Interviewer: Which surface does this nanobody cover on its target, the nucleoid-associated protein TBR22_10830 from Acidobacteriota?

The target: MTKADQTGIPKAEGRMTKADEVQMNIQKMMQQAQQMQEKMQRQMAETVIEATAGGGLVSVKVNGAKQLLAITLDPEAVNKDDVEMLQDAILAAVQDAQRKADEKMNSTMSGMLGGLKLPGM

The starting binder: QVQLVESGGGLVQAGGSLRLSCAASGNNFWFSIMGWYRQTPGSQRELVATIFSRGGSDAGNTNYVDSVKGRFTISGDNAKNTVYLQMSSLKPEDTAVYYCNLLRFDGSTFKLEDYWGQGTQVTVSS

Predicted structure:
Amino acid sequence: MTKADQTGIPKAEGRMTKADEVQMNIQKMMQQAQQMQEKMQRQMAETVIEATAGGGLVSVKVNGAKQLLAITLDPEAVNKDDVEMLQDAILAAVQDAQRKADEKMNSTMSGMLGGLKLPGM
Amino acid sequence: QVQLVESGGGLVQAGGSLRLSCAASGNNFWFSIMGWYRQTPGSQRELVATIFSRGGSDAGNTNYVDSVKGRFTISGDNAKNTVYLQMSSLKPEDTAVYYCNLLRFDGSTFKLEDYWGQGTQVTVSS
């Protein structure tokens, strides 16, 4: 059944070409992807991941973009005679926090992609 | 940033064949649409064919404009982030500059990116 547009032209005459359909679907996908991008950028800035090491004596916080926000050391983690152990604990905590941040952001993105209407999908 | 490198254009007689390729750097993306457009002097750039891919999938959903259906085939190599346009039964009206387009949602930055190549000339003589 042909539906006329707002100008009174029968919808069959105003029927989109295949090229018009593909371009419209691309535009809709771009709009949805831009909304996803905005949400992910906000989540990257606002999400805080904390990880610990050294038996809990070293704690770090990163955001979803893996930027380091804080390092917290219990004074008992500080031993002048074994600086290497403290360095290793800090590195481990940072690496763990950054891995968790990646996992969180990827999980969030995968969830949103499941609901996204893509061209030809 | 992503660089698009088109190749495969040239001069061919009517009825002949050409294969265009478009390579993009990088291959970590959630999804991409690669496409071919063409333009003649004095006209707007028009769509020819597209292929949509999700990251990690080798299956692509293809679309063609009516004027090339049955003659052109778009295909991809996801491992190389490369797209091909096999053009067969070429006609003089297929003469144009062909452009590669990449619309991609980056897997690491979560940004939507839209890139265009420089174009490759296809000339089909009578």

Designer: A methionine-rich surface made of helices and a C-terminal loop. The structures and binding effects are all predictions, and may be mistaken. Numbering runs sequentially along each chain, not by an antibody scheme, and every edit is in the binder.

Interviewer: How does a candidate with leucine in place of Phe31 and glutamine in place of Phe105 rank against the start, our incumbent?

Designer: Far below it in predicted binding. Phe31 lies against target Met29, Leu113, Leu116 and Leu118, and Phe105 against target Ala33, Met36, Gln37 and Met109. The candidate has no reliable pose, so lost hydrophobic packing is only an inference.

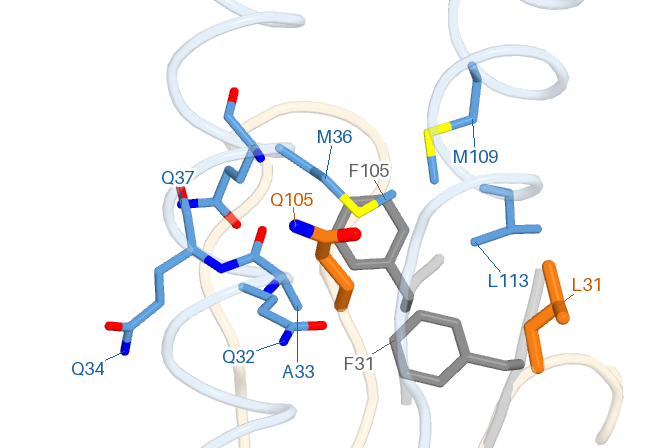
Leucine in place of Phe31 and glutamine in place of Phe105, overlaid on the earlier pose, with old side chains gray, new ones orange, and target residues including Met36, Met109 and Leu113 blue. In every panel, a dashed line is a polar contact in that particular model; only those that persist from model to model count as bonds in the text.

Interviewer: Would leucine in place of Phe52 be a gain or a loss?

Designer: A predicted loss. This CDR2 ring meets target Leu118. Leucine is still hydrophobic but may not reach as well; its contacts are uncertain.

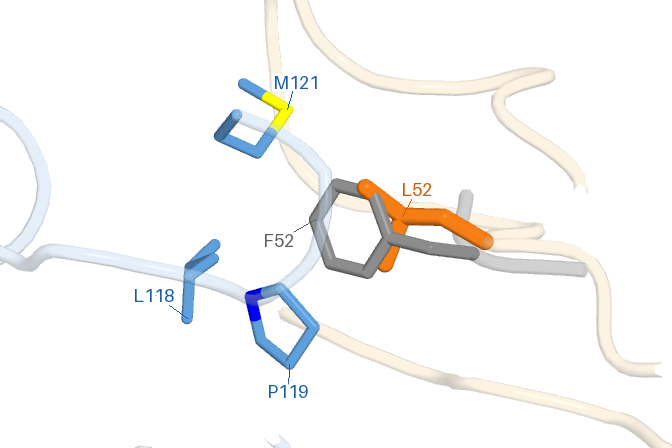
Leucine in place of Phe52, overlaid near target Leu118, Pro119 and Met121.

Interviewer: Do tyrosine in place of Phe105 and asparagine in place of Phe110 strengthen the hold?

Designer: No, modelled binding gets much weaker. Phe110 nestles among target Met40, Met44, Met105 and Met109. Both edits add polarity where CDR3 meets methionines, a plausible cost, though no dependable pose confirms it.

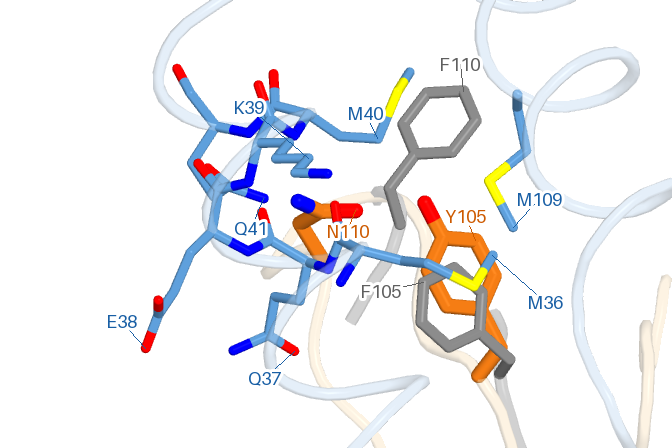
Tyrosine in place of Phe105 and asparagine in place of Phe110, overlaid near target Met36, Met40 and Met109.

Interviewer: Does tyrosine in place of Phe31 weaken the interaction?

Designer: Yes, the predicted weakening is large. The new contacts are unresolved, but tyrosine adds only a hydroxyl, which may be crowded or lack a hydrogen-bond partner among the target's leucines.

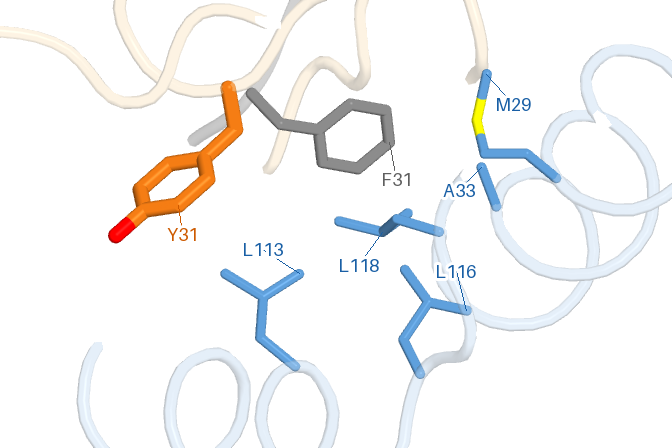
Tyrosine in place of Phe31, overlaid near target Met29, Leu113, Leu116 and Leu118.

Interviewer: Is phenylalanine in place of Trp30, with leucine in place of Phe52, a downgrade?

Designer: Yes, a predicted downgrade. Trp30 in CDR1 covers target Asn106, Met109 and Leu113. A smaller ring may cover less, but the pose is uncertain, and the leucine edit already loses alone.

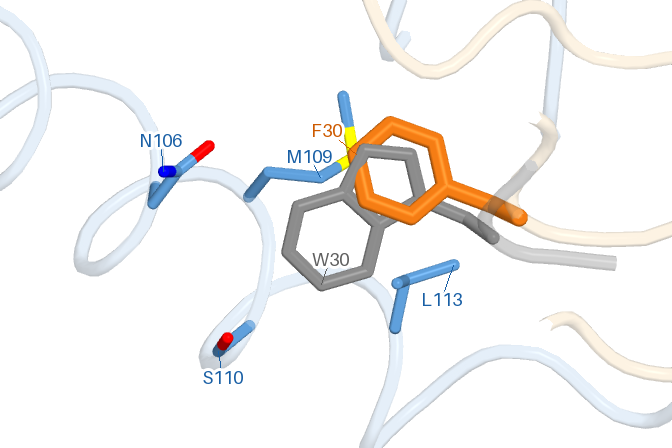
Phenylalanine in place of Trp30, beside target Asn106, Met109 and Leu113.

Interviewer: Where does isoleucine in place of Ser53 rank?

Designer: Far below the incumbent, as computed. Ser53 has no steady target contact and the candidate has no settled pose, so contacts don't explain this.

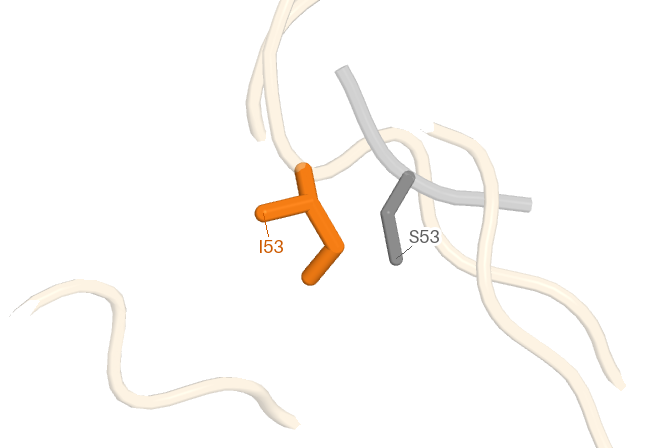
Isoleucine in place of Ser53, with no target residue close enough to draw.

Interviewer: Is glycine in place of Phe105 a gain or a loss?

Designer: A large predicted loss. Removing the side chain probably leaves a gap beside target Met36 and Met109 and may loosen CDR3, though the new arrangement is unclear.

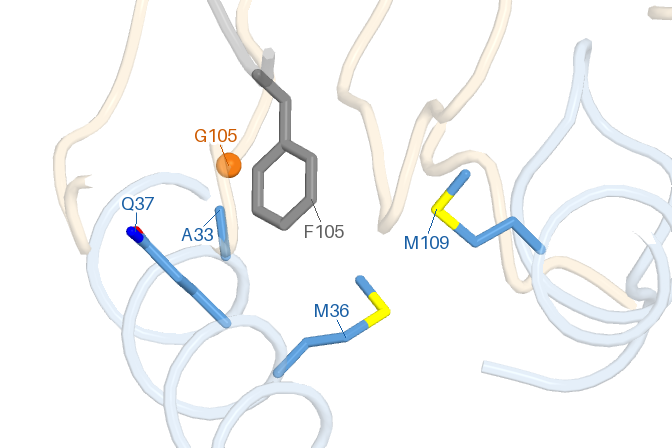
Glycine in place of Phe105, beside target Ala33, Met36, Gln37 and Met109.

Interviewer: Does leucine in place of both Phe105 and Phe110 strengthen binding?

Designer: No, it is expected to weaken, though less than with the tyrosine and asparagine pair. With no trustworthy pose, I can only infer that leucines suit the target's methionines chemically but fill the space less well.

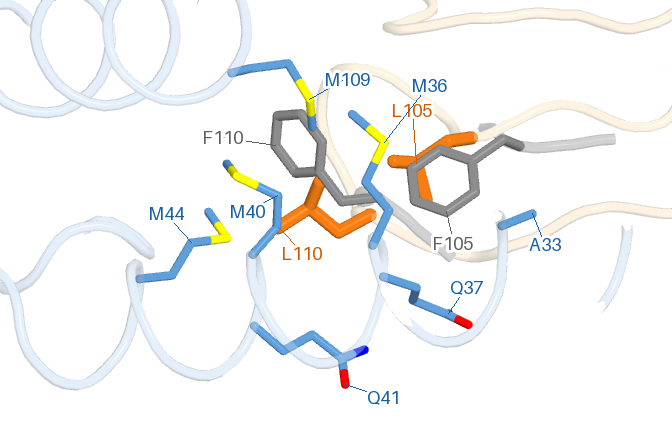
Leucine in place of Phe105 and Phe110, beside target Met36, Met40, Met44 and Met109.

Interviewer: Do phenylalanine in place of Trp30 and glycine in place of Phe110 weaken the interaction?

Designer: Yes, severely, in the prediction. Both original rings touch target Met109, and both edits remove hydrophobic bulk. That may be the cause, but the new contacts are unknown and the effects can't be separated.

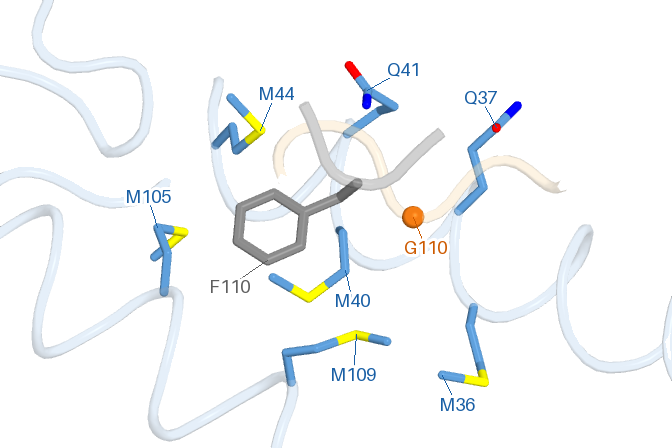
Glycine in place of Phe110, overlaid near target Met40, Met44, Met105 and Met109.

Interviewer: Should lysine in place of Arg54, with isoleucine in place of Leu112, count as a downgrade?

Designer: Yes, a computed downgrade. Arg54 rests on target Leu113. Leu112 touches target Met30 and Ala33, and its backbone hydrogen-bonds to target Gln37. Isoleucine branches nearer the backbone and might disturb that, though no firm pose shows it.

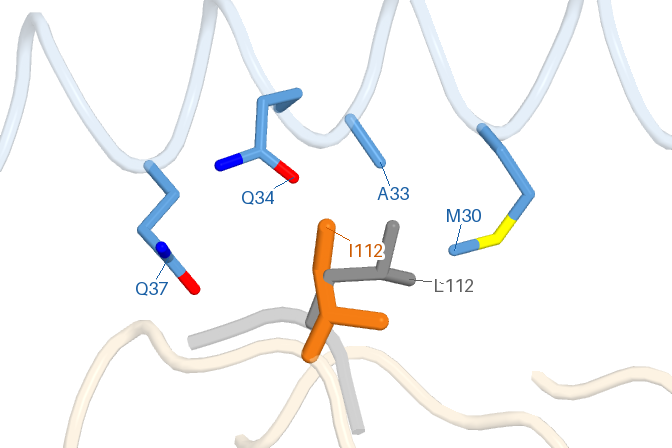
Isoleucine in place of Leu112, beside target Met30, Ala33 and Gln37.

Interviewer: How does tyrosine in place of Arg54, with threonine in place of Leu103, rank?

Designer: Far below the incumbent in predicted binding. Leu103 meets target Met29 and Met30, which small, polar threonine may cover poorly. The candidate can't be placed reliably, and the tyrosine could also be responsible.

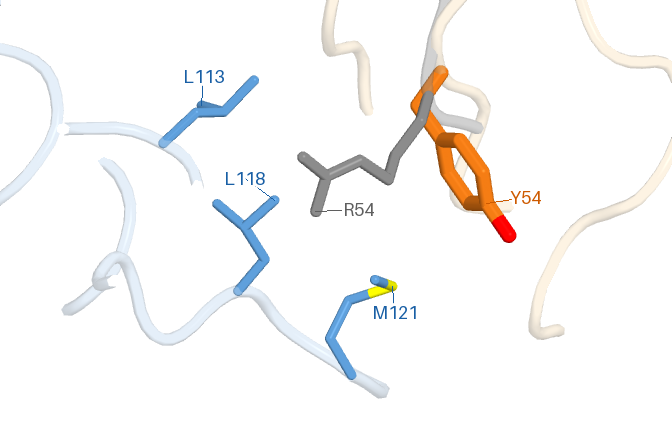
Tyrosine in place of Arg54, overlaid near target Leu113, Leu118 and Met121.

Interviewer: Would lysine in place of Arg54, with arginine in place of Lys111, be a gain or a loss?

Designer: A predicted gain, so this candidate replaces the start as incumbent. Lys54 keeps the contact with target Leu113 and adds a hydrogen bond to its backbone. Lys111 leans on target Gln37, whereas Arg111 only grazes target Gln37 and Gln41. An amine donating to a backbone carbonyl is a plausible benefit, but neither edit is tested alone.

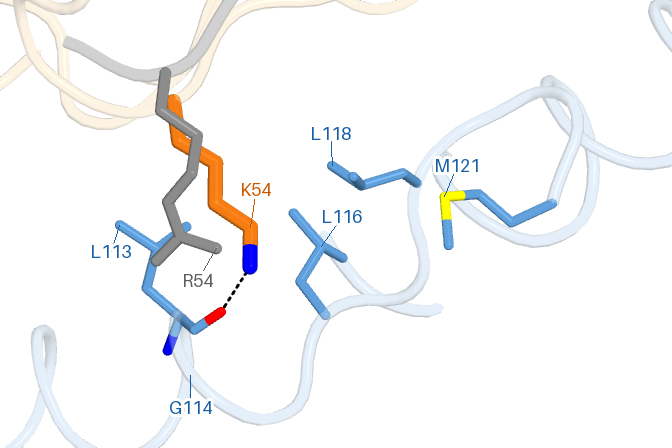
Lysine in place of Arg54, beside target Leu113, Gly114 and Leu116.

Interviewer: Does methionine in place of Phe105 strengthen the hold?

Designer: Yes, modelled binding strengthens, and the edit is kept. Methionine retains the ring's contacts with target Gln37 and Met109, but not Ala33 or Met36, so contacts alone don't explain the gain. Perhaps a long, flexible hydrophobic chain fits more comfortably here.

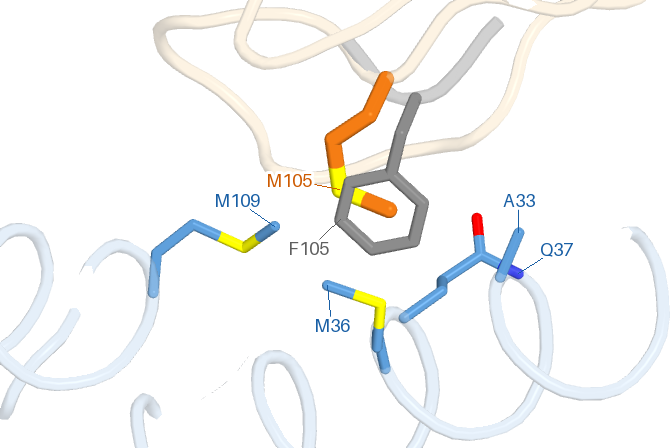
Methionine in place of Phe105, beside target Ala33, Met36, Gln37 and Met109.

Interviewer: Do arginine in place of Trp30 and leucine in place of Phe110 weaken the interaction?

Designer: Yes, it is predicted to weaken greatly. Arginine brings charge to where Trp30 covers target Met109 and Leu113, and leucine offers the target's methionine cluster less surface than Phe110. Either could hurt; the pose is undetermined.

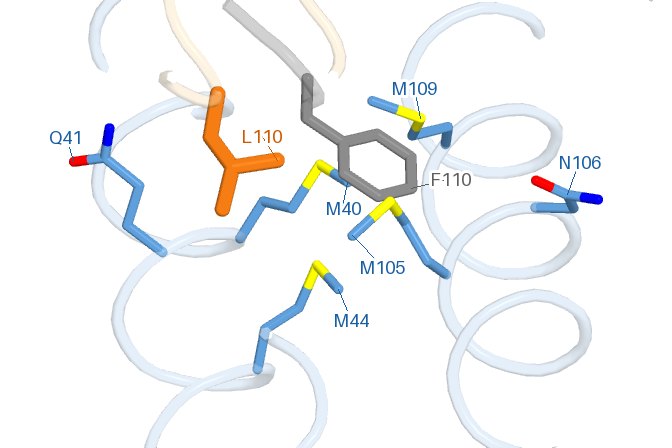
Leucine in place of Phe110, beside target Met40, Met44, Met105 and Met109.

Interviewer: Is arginine in place of Met34, with tyrosine in place of Leu103, a downgrade?

Designer: No, a predicted upgrade, and both edits join the incumbent. Tyr103 sits against target Met30, as Leu103 does, perhaps offering it a broader face. Binder position 34 has no steady target contact before or after. Elsewhere, binder Asp66 gains contact with target Lys18, while Phe110 loses a backbone hydrogen bond to target Gln41. None of this settles which edit helps.

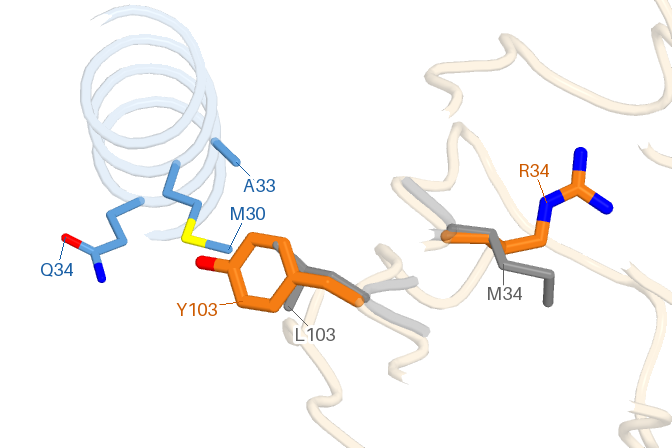
Arginine in place of Met34 and tyrosine in place of Leu103, with target Met30, Ala33 and Gln34.

Interviewer: Where does glycine in place of Phe110 rank on its own?

Designer: Far below the incumbent, by prediction. Gly110 makes a backbone hydrogen bond to target Gln41, but the packing against target Met40, Met44, Met105 and Met109 vanishes. Binder Trp30 also loses target Ser110, and Phe31 loses target Met109. The ring seems to be an anchor that one hydrogen bond can't replace.

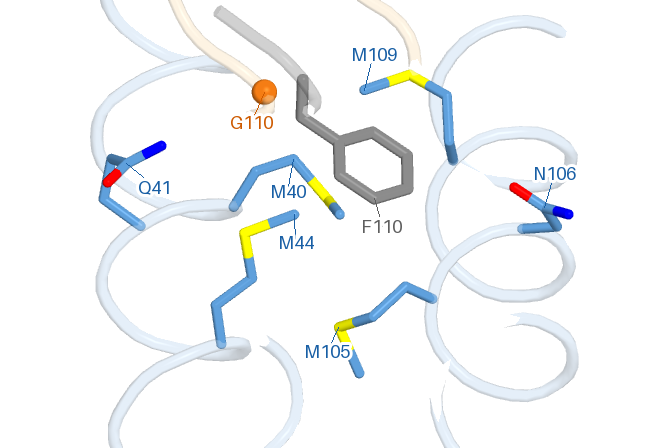
Glycine in place of Phe110, beside target Met40, Gln41, Met44, Met105 and Met109.

Interviewer: Which design is best overall?

Designer: The one carrying Arg34, Lys54, Tyr103, Met105 and Arg111. Its interface is modelled with confidence, and it is predicted to bind far better than the start.

Its sequence: QVQLVESGGGLVQAGGSLRLSCAASGNNFWFSIRGWYRQTPGSQRELVATIFSKGGSDAGNTNYVDSVKGRFTISGDNAKNTVYLQMSSLKPEDTAVYYCNLYRMDGSTFRLEDYWGQGTQVTVSS

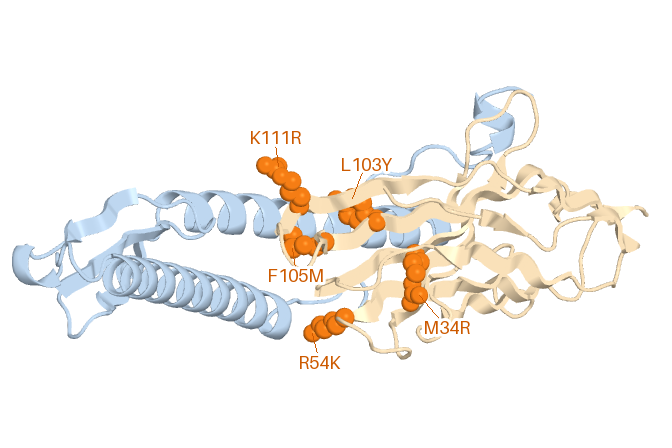
The whole final complex, target pale blue and binder pale orange, with side chains that differ from the start as orange spheres.

Interviewer: So what does this target want from a binder?

Designer: The predictions favor large hydrophobic side chains against its methionines and leucines. On the binder, that means phenylalanine at 110 for the methionine cluster, and at 31 and 52 for the patch from target Leu113 to Leu118. Binder Trp30 and Leu112 look worth keeping, though neither is edited alone. Position 105 does best with flexible methionine. Lys54 with Arg111, and Arg34 with Tyr103, are favored as pairs. The predictions argue against glycine at 105 or 110, a hydroxyl on the ring at 31, leucine at 52 and isoleucine at 53, and, less certainly, against small polar or charged side chains at the hydrophobic anchors.